Interviewer: How does a binder fit a site crowded with charged and polar groups, which give up their water only for good partners?

Designer: That is the problem posed by this histidine phosphatase family protein, whose site mixes arginines, histidines and acidic residues, many on loops. The structures and binding effects described here all come from computation, not measurement.

Interviewer: The target sequence is: MRELILLRHAEATPHGKEGKDDRERKLTEHGKSEARAAGQWLAEHKVTYDRVLCSPSERTRETAALALGQIEPSYEDSIYDATVGDLYDLLDKHAGDERVVLVGHNPGIEQLVAFLVEGRSEDYRGMPPAGMARLVFDGPLEPGKAKLETFWSPPN

The starting minibinder, of 64 residues, is: MSIFEEIGDDLEDFLRWLLKFYRAYSRYFRKLGEVENIEELKEKAKEELSEEDIRELYEEYLNY

Backbone model:
Amino acid sequence: MRELILLRHAEATPHGKEGKDDRERKLTEHGKSEARAAGQWLAEHKVTYDRVLCSPSERTRETAALALGQIEPSYEDSIYDATVGDLYDLLDKHAGDERVVLVGHNPGIEQLVAFLVEGRSEDYRGMPPAGMARLVFDGPLEPGKAKLETFWSPPN
Amino acid sequence: MSIFEEIGDDLEDFLRWLLKFYRAYSRYFRKLGEVENIEELKEKAKEELSEEDIRELYEEYLNY
């Protein structure tokens, strides 16, 4: 049995008009509290993982640092600006890892939940900042074959 | 004032983001169809989307 946790970065400063690289946007103070809450939830539920795949953006790095503790992520450029297909291709390369956490962005992450659980790419708009979906499955990653074991998001 | 005027200087970046991701939003994909560039996207968005639709998408962009 294999597990996949899809974690959306916490609240970040919004896209600005100042021409700064989007990858440099940082978490807000509220976003930091959201990421810490995600980490506390994982610890309280004794969730374990073997690999962290993280987008290289600052907001995903900060989310991973606060939520996933001292585990060093593998930073994967393909997660930044990823479609569902890009995420699926990346995860297929990690079929040898039993418990993976992927830290990334909508819309790709939330659509990937629908793709893996229901086998379709229809709009699935349920992934708020610092929200996470824990999926369980057997064998290779296939559309519609995962079970959504837990969905969690920070309290308002 | 129009939603595009409210978005202001951010509009080109928003449209480039939207061009990449609008297919992920099936409600909007059904309204817009296939779009090849930001100029076409801007015109079709003006014609086919409400200001509320565009605000919704702009919020997704801001929180990307």
């Amino acid at each position: 049995m294999r597990e996949l946790i899809l974690l959306r970065h916490a609240e970040a400063t919004p896209h600005g008009k100042e021409g700064k690289d989007d990858r440099e946007r940082k978490l807000t103070e509220h976003g930091k509290s959201e990421a810490r809450a995600a980490g506390q939830w994982l610890a309280e539920h004794k969730v374990t993982y073997d690999r962290v795949l993280c987008s290289p953006s600052e907001r995903t790095r900060e989310t991973a640092a606060l939520a996933l503790g001292q585990i060093e992520p593998s930073y994967e450029d393909s997660i930044y600006d990823a479609t569902v297909g890009d995420l699926y291709d990346l995860l297929d390369k990690h079929a040898g890892d039993e418990r993976v956490v992927l830290v990334g962005h909508n819309p790709g992450i939330e659509q990937l939940v629908a793709f893996l659980v229901e086998g379709r790419s229809e709009d699935y708009r349920g992934m708020p900042p610092a929200g996470m979906a824990r999926l369980v499955f057997d064998g290779p990653l296939e559309p519609g074959k995962a079970k959504l074991e837990t969905f969690w998001s920070p309290p308002n | 004032m129009s939603i595009f005027e409210e978005i202001g200087d951010d509009l080109e970046d928003f449209l480039r983001w939207l061009l990449k991701f609008y297919r992920a939003y099936s409600r909007y994909f059904r309204k817009l169809g296939e779009v090849e560039n930001i100029e076409e996207l801007k015109e079709k968005a003006k014609e086919e989307l409400s200001e509320e639709d565009i605000r919704e998408l702009y919020e997704e962009y801001l929180n990307y």

Each round is compared with the parent sequence, the best design so far. The first combines A24E and L62Y. Binder Ala24, in helix 2, rests against target Pro107 and Gln111, while the backbone of Leu62, in helix 4, hydrogen-bonds to target His15 and Arg25. Any binding penalty?

Designer: None is predicted, and no bonus either, so the parent stays. Glu24 lies against target Thr83 and Pro107 and bonds to the Val84 backbone, but Tyr62 loses the backbone bonds. Gain and loss may cancel.

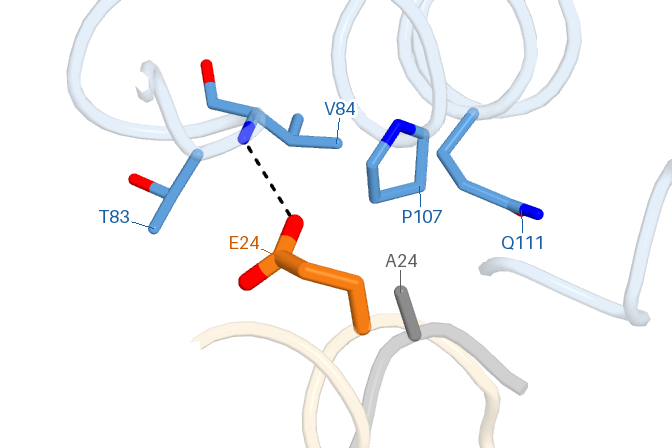
A24E with target Thr83, Val84, Pro107 and Gln111, showing the old side chain in gray, the new in orange and target residues in blue. Each close-up shows one of several predicted models, with close polar atoms joined by dashes; the text counts only contacts that most of the models share.

Interviewer: Next come D10E and W17Y, in helix 2. Binder Asp10 grazes target His15 and Gly16, and Trp17 has no steady partner. Do they disrupt association?

Designer: No, predicted association is about the same, and neither is kept. Glu10 hydrogen-bonds to target His15 and Tyr17 meets target Pro107, without evident benefit.

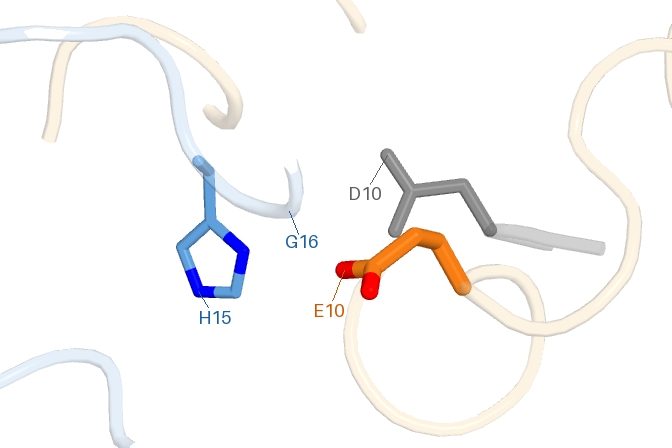
D10E with target His15 and Gly16.

Interviewer: Binder Tyr61, in helix 4, lies against target His15 and hydrogen-bonds to it. After Y61S, does the binder attach better?

Designer: No, it is predicted to attach less well, and it cannot be placed reliably. Serine keeps a hydroxyl but probably lacks the reach and surface to engage the histidine.

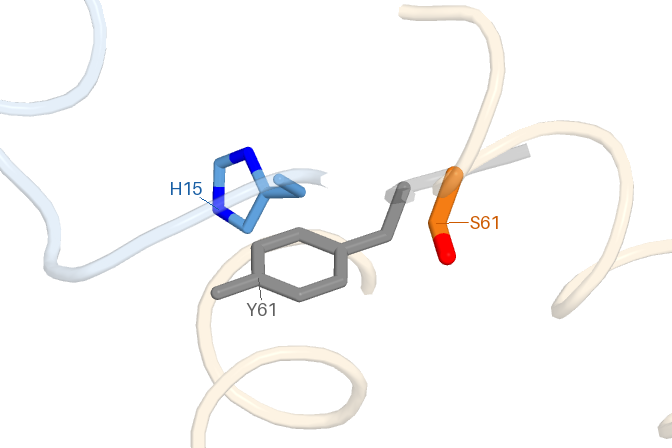
Y61S with target His15.

Interviewer: D10H, K20R and Y61L come together. Binder Asp10 and Tyr61 adjoin target His15, and Lys20, in helix 2, forms a salt bridge with target Asp81. Would you expect a destabilised complex?

Designer: Yes, it is likely to be greatly destabilised, and no dependable binding geometry emerges. Losing Tyr61 again is a plausible cause, though the other changes may contribute.

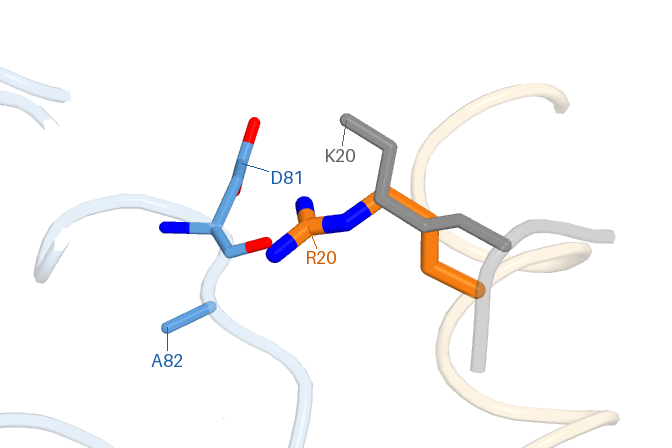
K20R with target Asp81 and Ala82, the variant overlaid on the earlier design's pose.

Interviewer: Binder Glu60, in helix 4, sits near the like charge of target Glu110. Does E60K raise, lower or preserve binding?

Designer: It preserves predicted binding, so Glu60 stays. Lys60 only brushes target Tyr124, and the original repulsion apparently costs little.

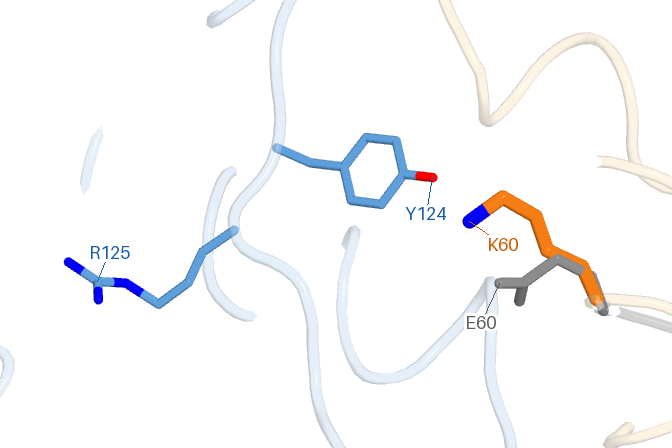
E60K with target Tyr124 and Arg125.

Interviewer: Binder Tyr22, in helix 2, has no lasting target contact. Is Y22G an improvement or a regression?

Designer: A predicted regression. Gly22 makes no steady contact either, and binder Tyr61 now bonds to target His15 through its backbone instead of its side chain. Replacing a large ring with flexible glycine may loosen the binder's own fold.

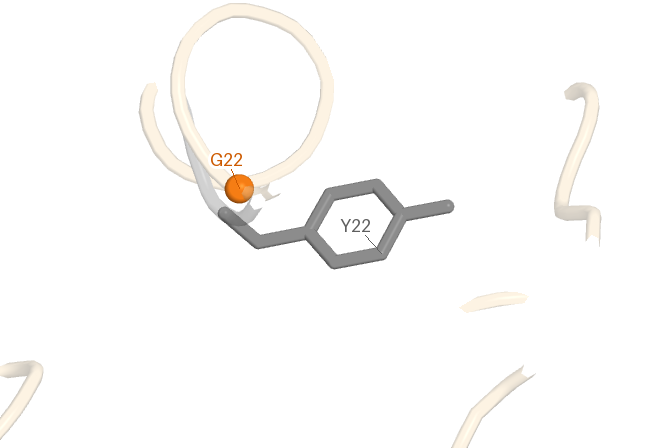
Y22G, with no target residue near enough to draw.

Interviewer: Now F21H, N63H and Y64R. Binder Phe21, in helix 2, covers target Asp81 and Pro107, and the Asn63 backbone bonds to target Arg8. The binder's terminal Tyr64 nestles among target His15, Asp81, His105 and Asn106, hydrogen-bonding to Asp81. Any penalty?

Designer: None; the prediction is a bonus, and this becomes the parent sequence. His21 keeps the ring's packing and adds contact with target Thr83 and a hydrogen bond to Asp81, which binder Trp17 now bonds to as well. His63 leans on target Pro14. Arg64 forms a salt bridge with target Asp22 and retains the backbone bonds to target His9, Arg25 and Arg59. Matching these acids with donors and positive charge probably helps, but no single change can take the credit.

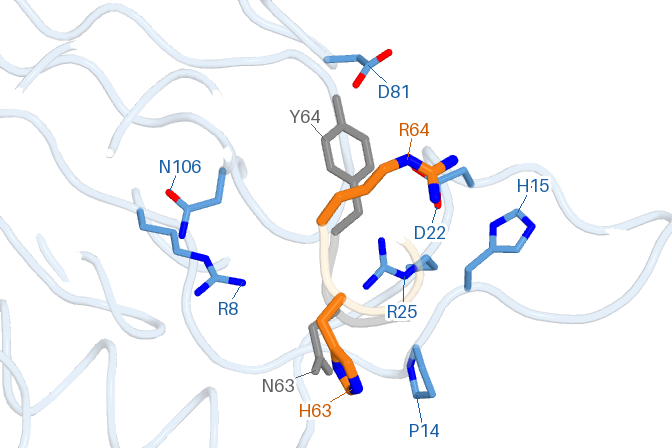
Y64R and N63H with target Arg8, Pro14, His15, Asp22, Arg25, Asp81 and Asn106.

Interviewer: Binder Arg23, in helix 2, only skims target Glu122. Does R23G disrupt association?

Designer: No, modelled association is promoted, and Gly23 is carried forward. It lightly touches target Gln111 and Ser121, while binder Ala24 regains packing on target Pro107 that lapsed in the previous round. Shedding bulk may let the helix settle closer.

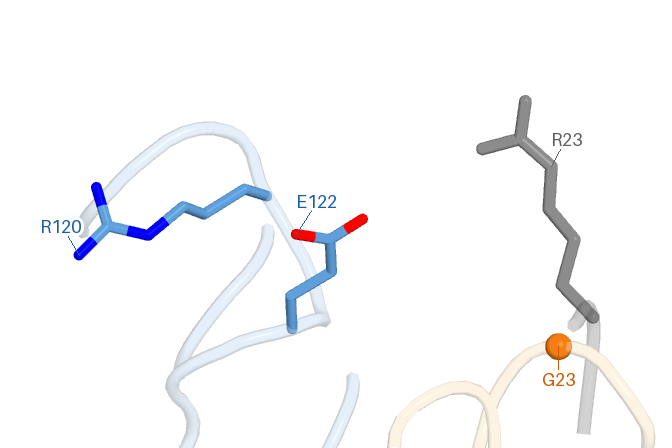
R23G with target Arg120 and Glu122.

Interviewer: Binder Trp17 and His21 hydrogen-bond to target Asp81, and Arg64 pairs with target Asp22. After W17Y, H21N and R64Y, is attachment better?

Designer: No, it is predicted to be far poorer, with no trustworthy placement. Tyr17 is tolerated in an earlier round and Tyr64 belongs to the starting design, so the trouble may lie in Asn21 or in disturbing both acid contacts at once.

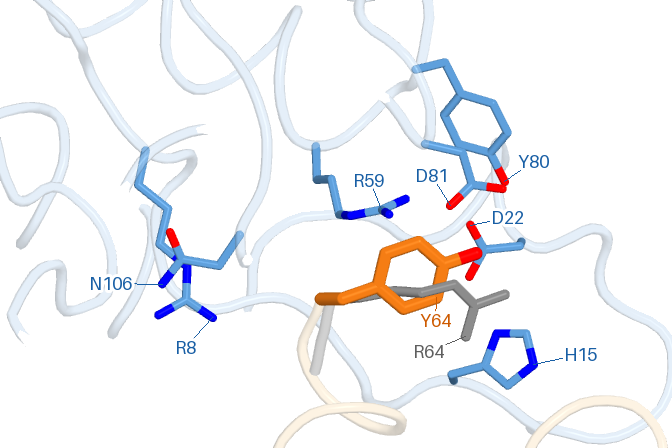
R64Y with target residues including His15, Asp22, Arg59 and Asp81.

Interviewer: H21Y, H63Y and R64E replace the binder's partners for target Asp81, Pro14 and Asp22, respectively. Would you expect destabilisation?

Designer: Yes, the expected loss is large. The binder shifts, and although Glu64 forms a salt bridge with target Arg8 and Tyr63 still meets target Pro14, the Asp22 pairing disappears. Tyr21 bonds to the target backbone at Asp81 and Ala82, while binder Trp17 loses its hydrogen bond and Lys20 its salt bridge to Asp81. The new contacts seemingly cannot repay those losses.

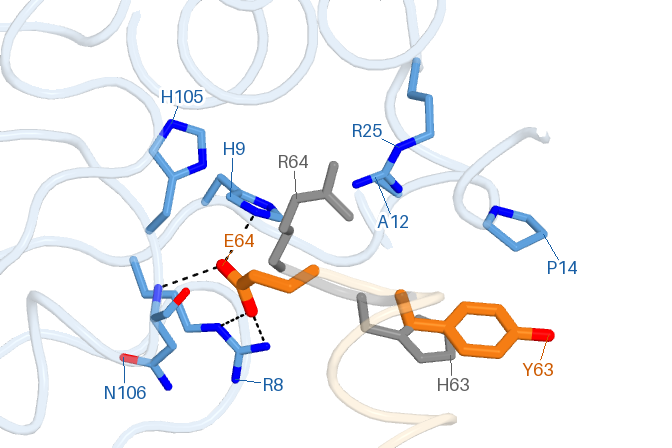
R64E and H63Y with target residues including Arg8, His9, Pro14, His105 and Asn106.

Interviewer: Binder Arg27, in helix 2, just reaches target Tyr124. Does R27M raise, lower or preserve binding?

Designer: It lowers predicted binding sharply. Met27 finds no steady partner, binder Ala24 and Tyr25 leave target Pro107, and Tyr61 loses its hydrogen bond to target His15, although binder Tyr22 and Asp10 pick up those partners. Arg27's faint contact does not explain so large an effect.

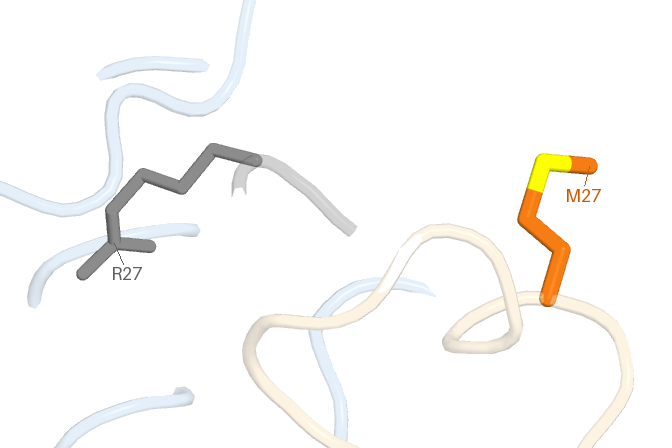
R27M, with the old binder overlaid on the new pose and no target residue near enough to draw.

Interviewer: Binder Glu56, in helix 4, has no regular target partner. Is E56K an improvement or a regression?

Designer: A computed regression. Lys56 has no partner either, yet binder Ala24 and Tyr25 again leave target Pro107, and Tyr61's bond to target His15 goes. The charge reversal presumably acts indirectly.

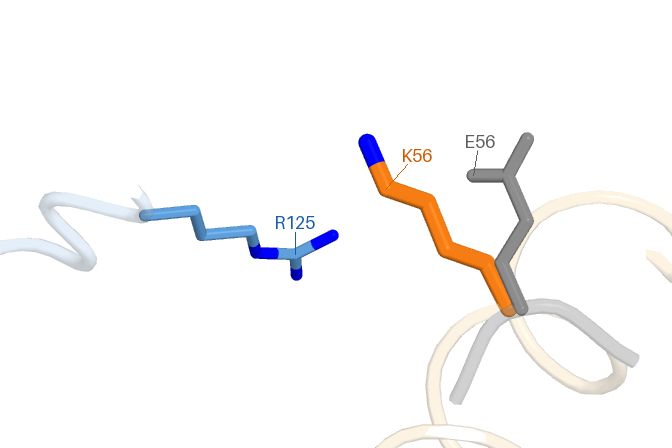
E56K with target Arg125.

Interviewer: Take W17K, A24Y and L62Y. Binder Trp17 bonds to target Asp81, Ala24 sits against target Pro107 and Gln111, and Leu62 holds target His15 and Arg25. Any penalty?

Designer: Yes, a heavy predicted penalty, and the binder's position becomes uncertain. Glutamate is tolerated at position 24 alongside Tyr62 in the first round, so a rigid ring there may crowd the target, or Lys17 may be responsible.

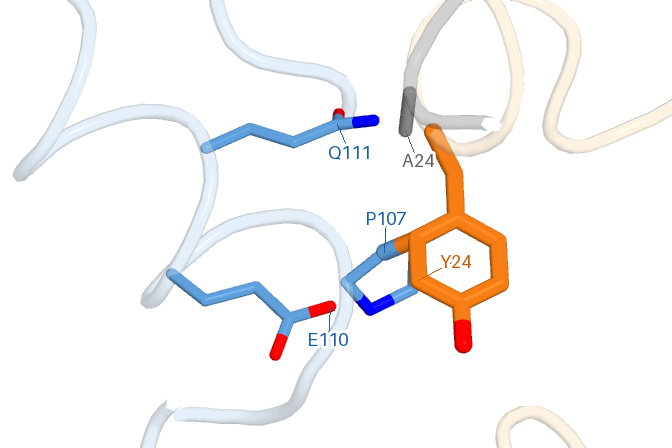
A24Y with target Pro107, Glu110 and Gln111.

Interviewer: Binder Tyr25, in helix 2, rests on target Pro107, and Arg64 pairs with target Asp22. Do Y25R and R64H disrupt association?

Designer: Yes, modelled association is disrupted. Arg25 merely grazes target Glu122. His64 keeps the backbone bonds and touches target His15 but lacks the salt bridge. Losing either the ring's packing or the charge pair could account for it.

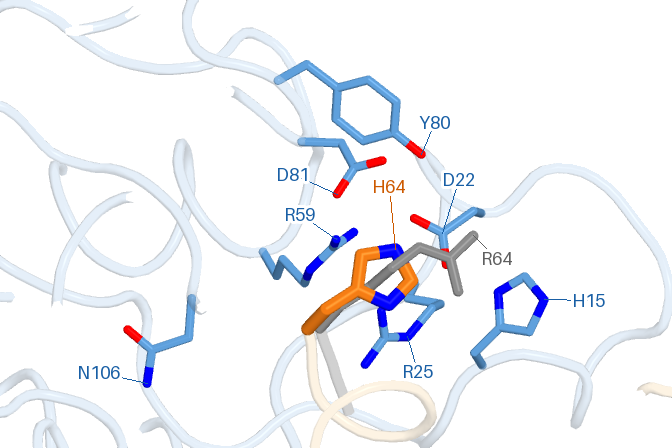
R64H with target residues including His15, Asp22, Arg25 and Arg59.

Interviewer: A24R, H63N and R64Y alter the binder's contacts with target Pro107, Pro14 and Asp22, respectively. Does it attach better?

Designer: No, far less well in the prediction. The binder shifts, Arg24 has no steady contact, and Asn63 gives up target Pro14. Tyr64 offers target Asp22 a hydrogen bond in place of the salt bridge. Lost packing and lost charge pairing may compound each other.

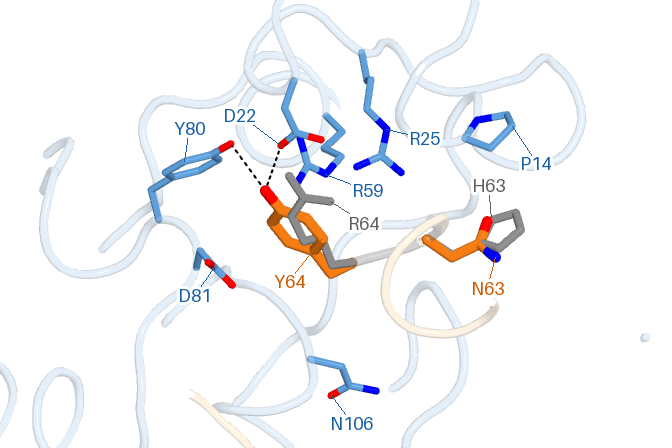
R64Y and H63N with target residues including Pro14, Asp22 and Asp81.

Interviewer: Binder His21 engages target Asp81, Thr83 and Pro107, Gly23 skims target Gln111 and Ser121, and Arg64 holds target Asp22. Would you expect H21Q, G23Q and R64I to destabilise the complex?

Designer: Yes, severe destabilisation is expected, with no credible arrangement to inspect. Isoleucine cannot form a salt bridge, but its effect cannot be separated from that of the glutamines.

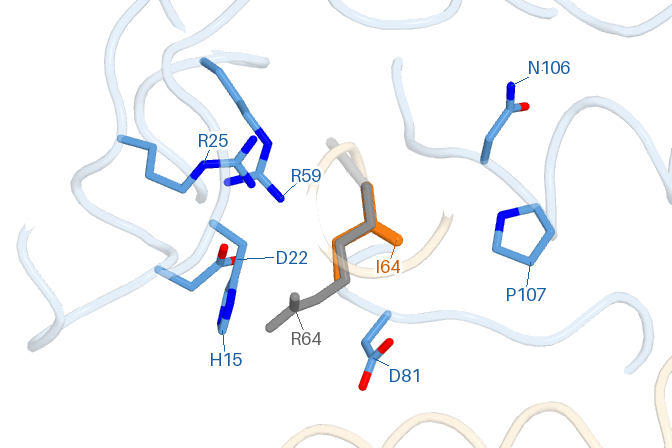
R64I with target residues including His15, Asp22, Arg25 and Arg59.

Interviewer: Binder Asp10 hardly meets target His15, and Trp17 donates a hydrogen bond to target Asp81. Do D10L and W17F raise, lower or preserve binding?

Designer: They raise predicted binding, and both enter the parent sequence. Leu10 lies against target His15 and Phe17 against target Pro107. Covering these rings with nonpolar groups may cost less in displaced water than the polar Glu10 and Tyr17, which reach the same partners without gain. Neither change is isolated, however.

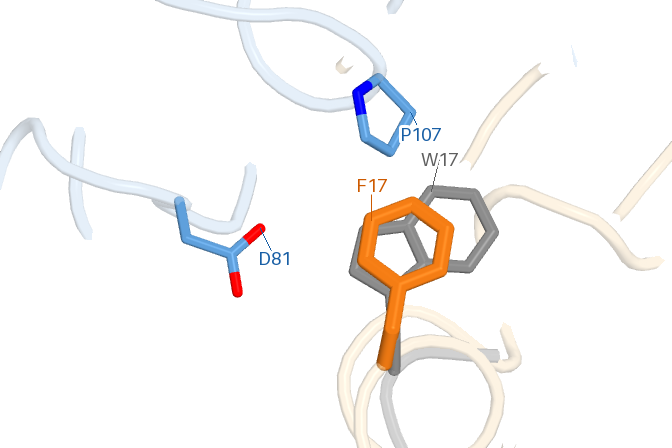
W17F with target Asp81 and Pro107.

Interviewer: In this parent, binder Arg27 forms a salt bridge with target Asp123, and His63 leans on target Pro14. Is R27Q with H63N an improvement or a regression?

Designer: Neither; it is predicted to perform on par, so the parent stays. Both contacts vanish, but Asn63 keeps the backbone bond to target Arg8, and binder Arg64 gains a salt bridge with target Asp81. That may compensate, or the lost contacts may matter little.

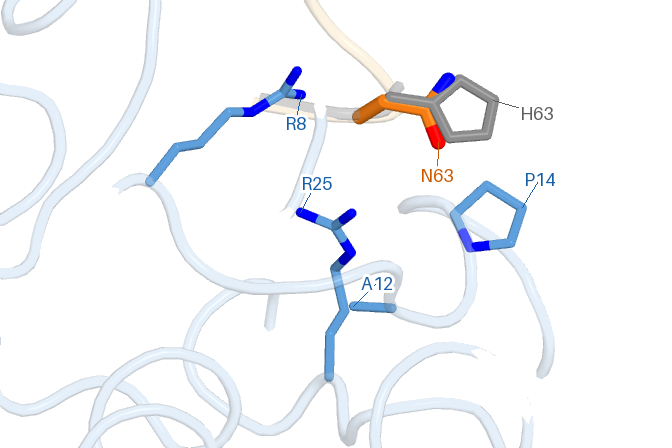
H63N with target Arg8, Ala12, Pro14 and Arg25.

Interviewer: Which design comes out best overall?

Designer: The one carrying D10L, W17F, F21H, R23G, N63H and Y64R. It is predicted to bind far better than the start, with a confidently modelled interface. Its sequence is: MSIFEEIGDLLEDFLRFLLKHYGAYSRYFRKLGEVENIEELKEKAKEELSEEDIRELYEEYLHR

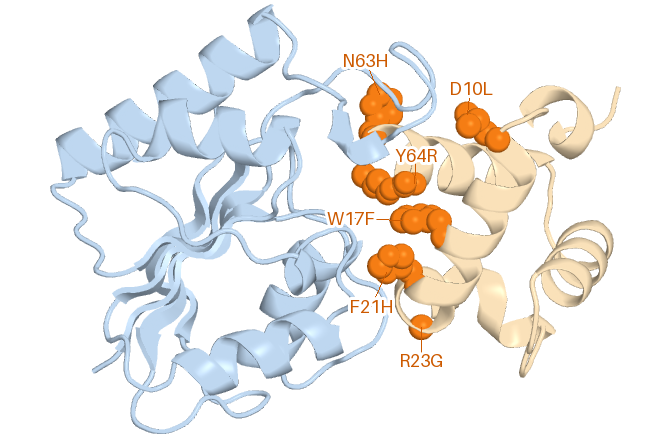
The whole final complex, with the target in pale blue, the binder in pale orange and side chains that differ from the start as orange spheres.

Interviewer: What does this target want from a binder?

Designer: The predictions favor two gripping regions. In helix 2, a positive Lys20 and a hydrogen-bonding His21 engage target Asp81, while aromatic Phe17 and Tyr25 and small Ala24 surround target Pro107. At the binder's C-terminus, the backbone of residues 62 to 64 bonds to target Arg8, His9, His15, Arg25 and Arg59, and the long, positive Arg64 reaches target Asp22. Aromatic Tyr61 and nonpolar Leu10 and Leu62 cover target His15, and glycine is favored over arginine at binder position 23.

The predictions argue against serine at binder position 61 and, less certainly because those changes come in groups, against replacing Arg64 or His21 or putting tyrosine or arginine at 24. They also disfavor Gly22, Lys56 and Met27, although glutamine at 27 is tolerated in a later parent, so a binder residue with little target contact is not necessarily free to change.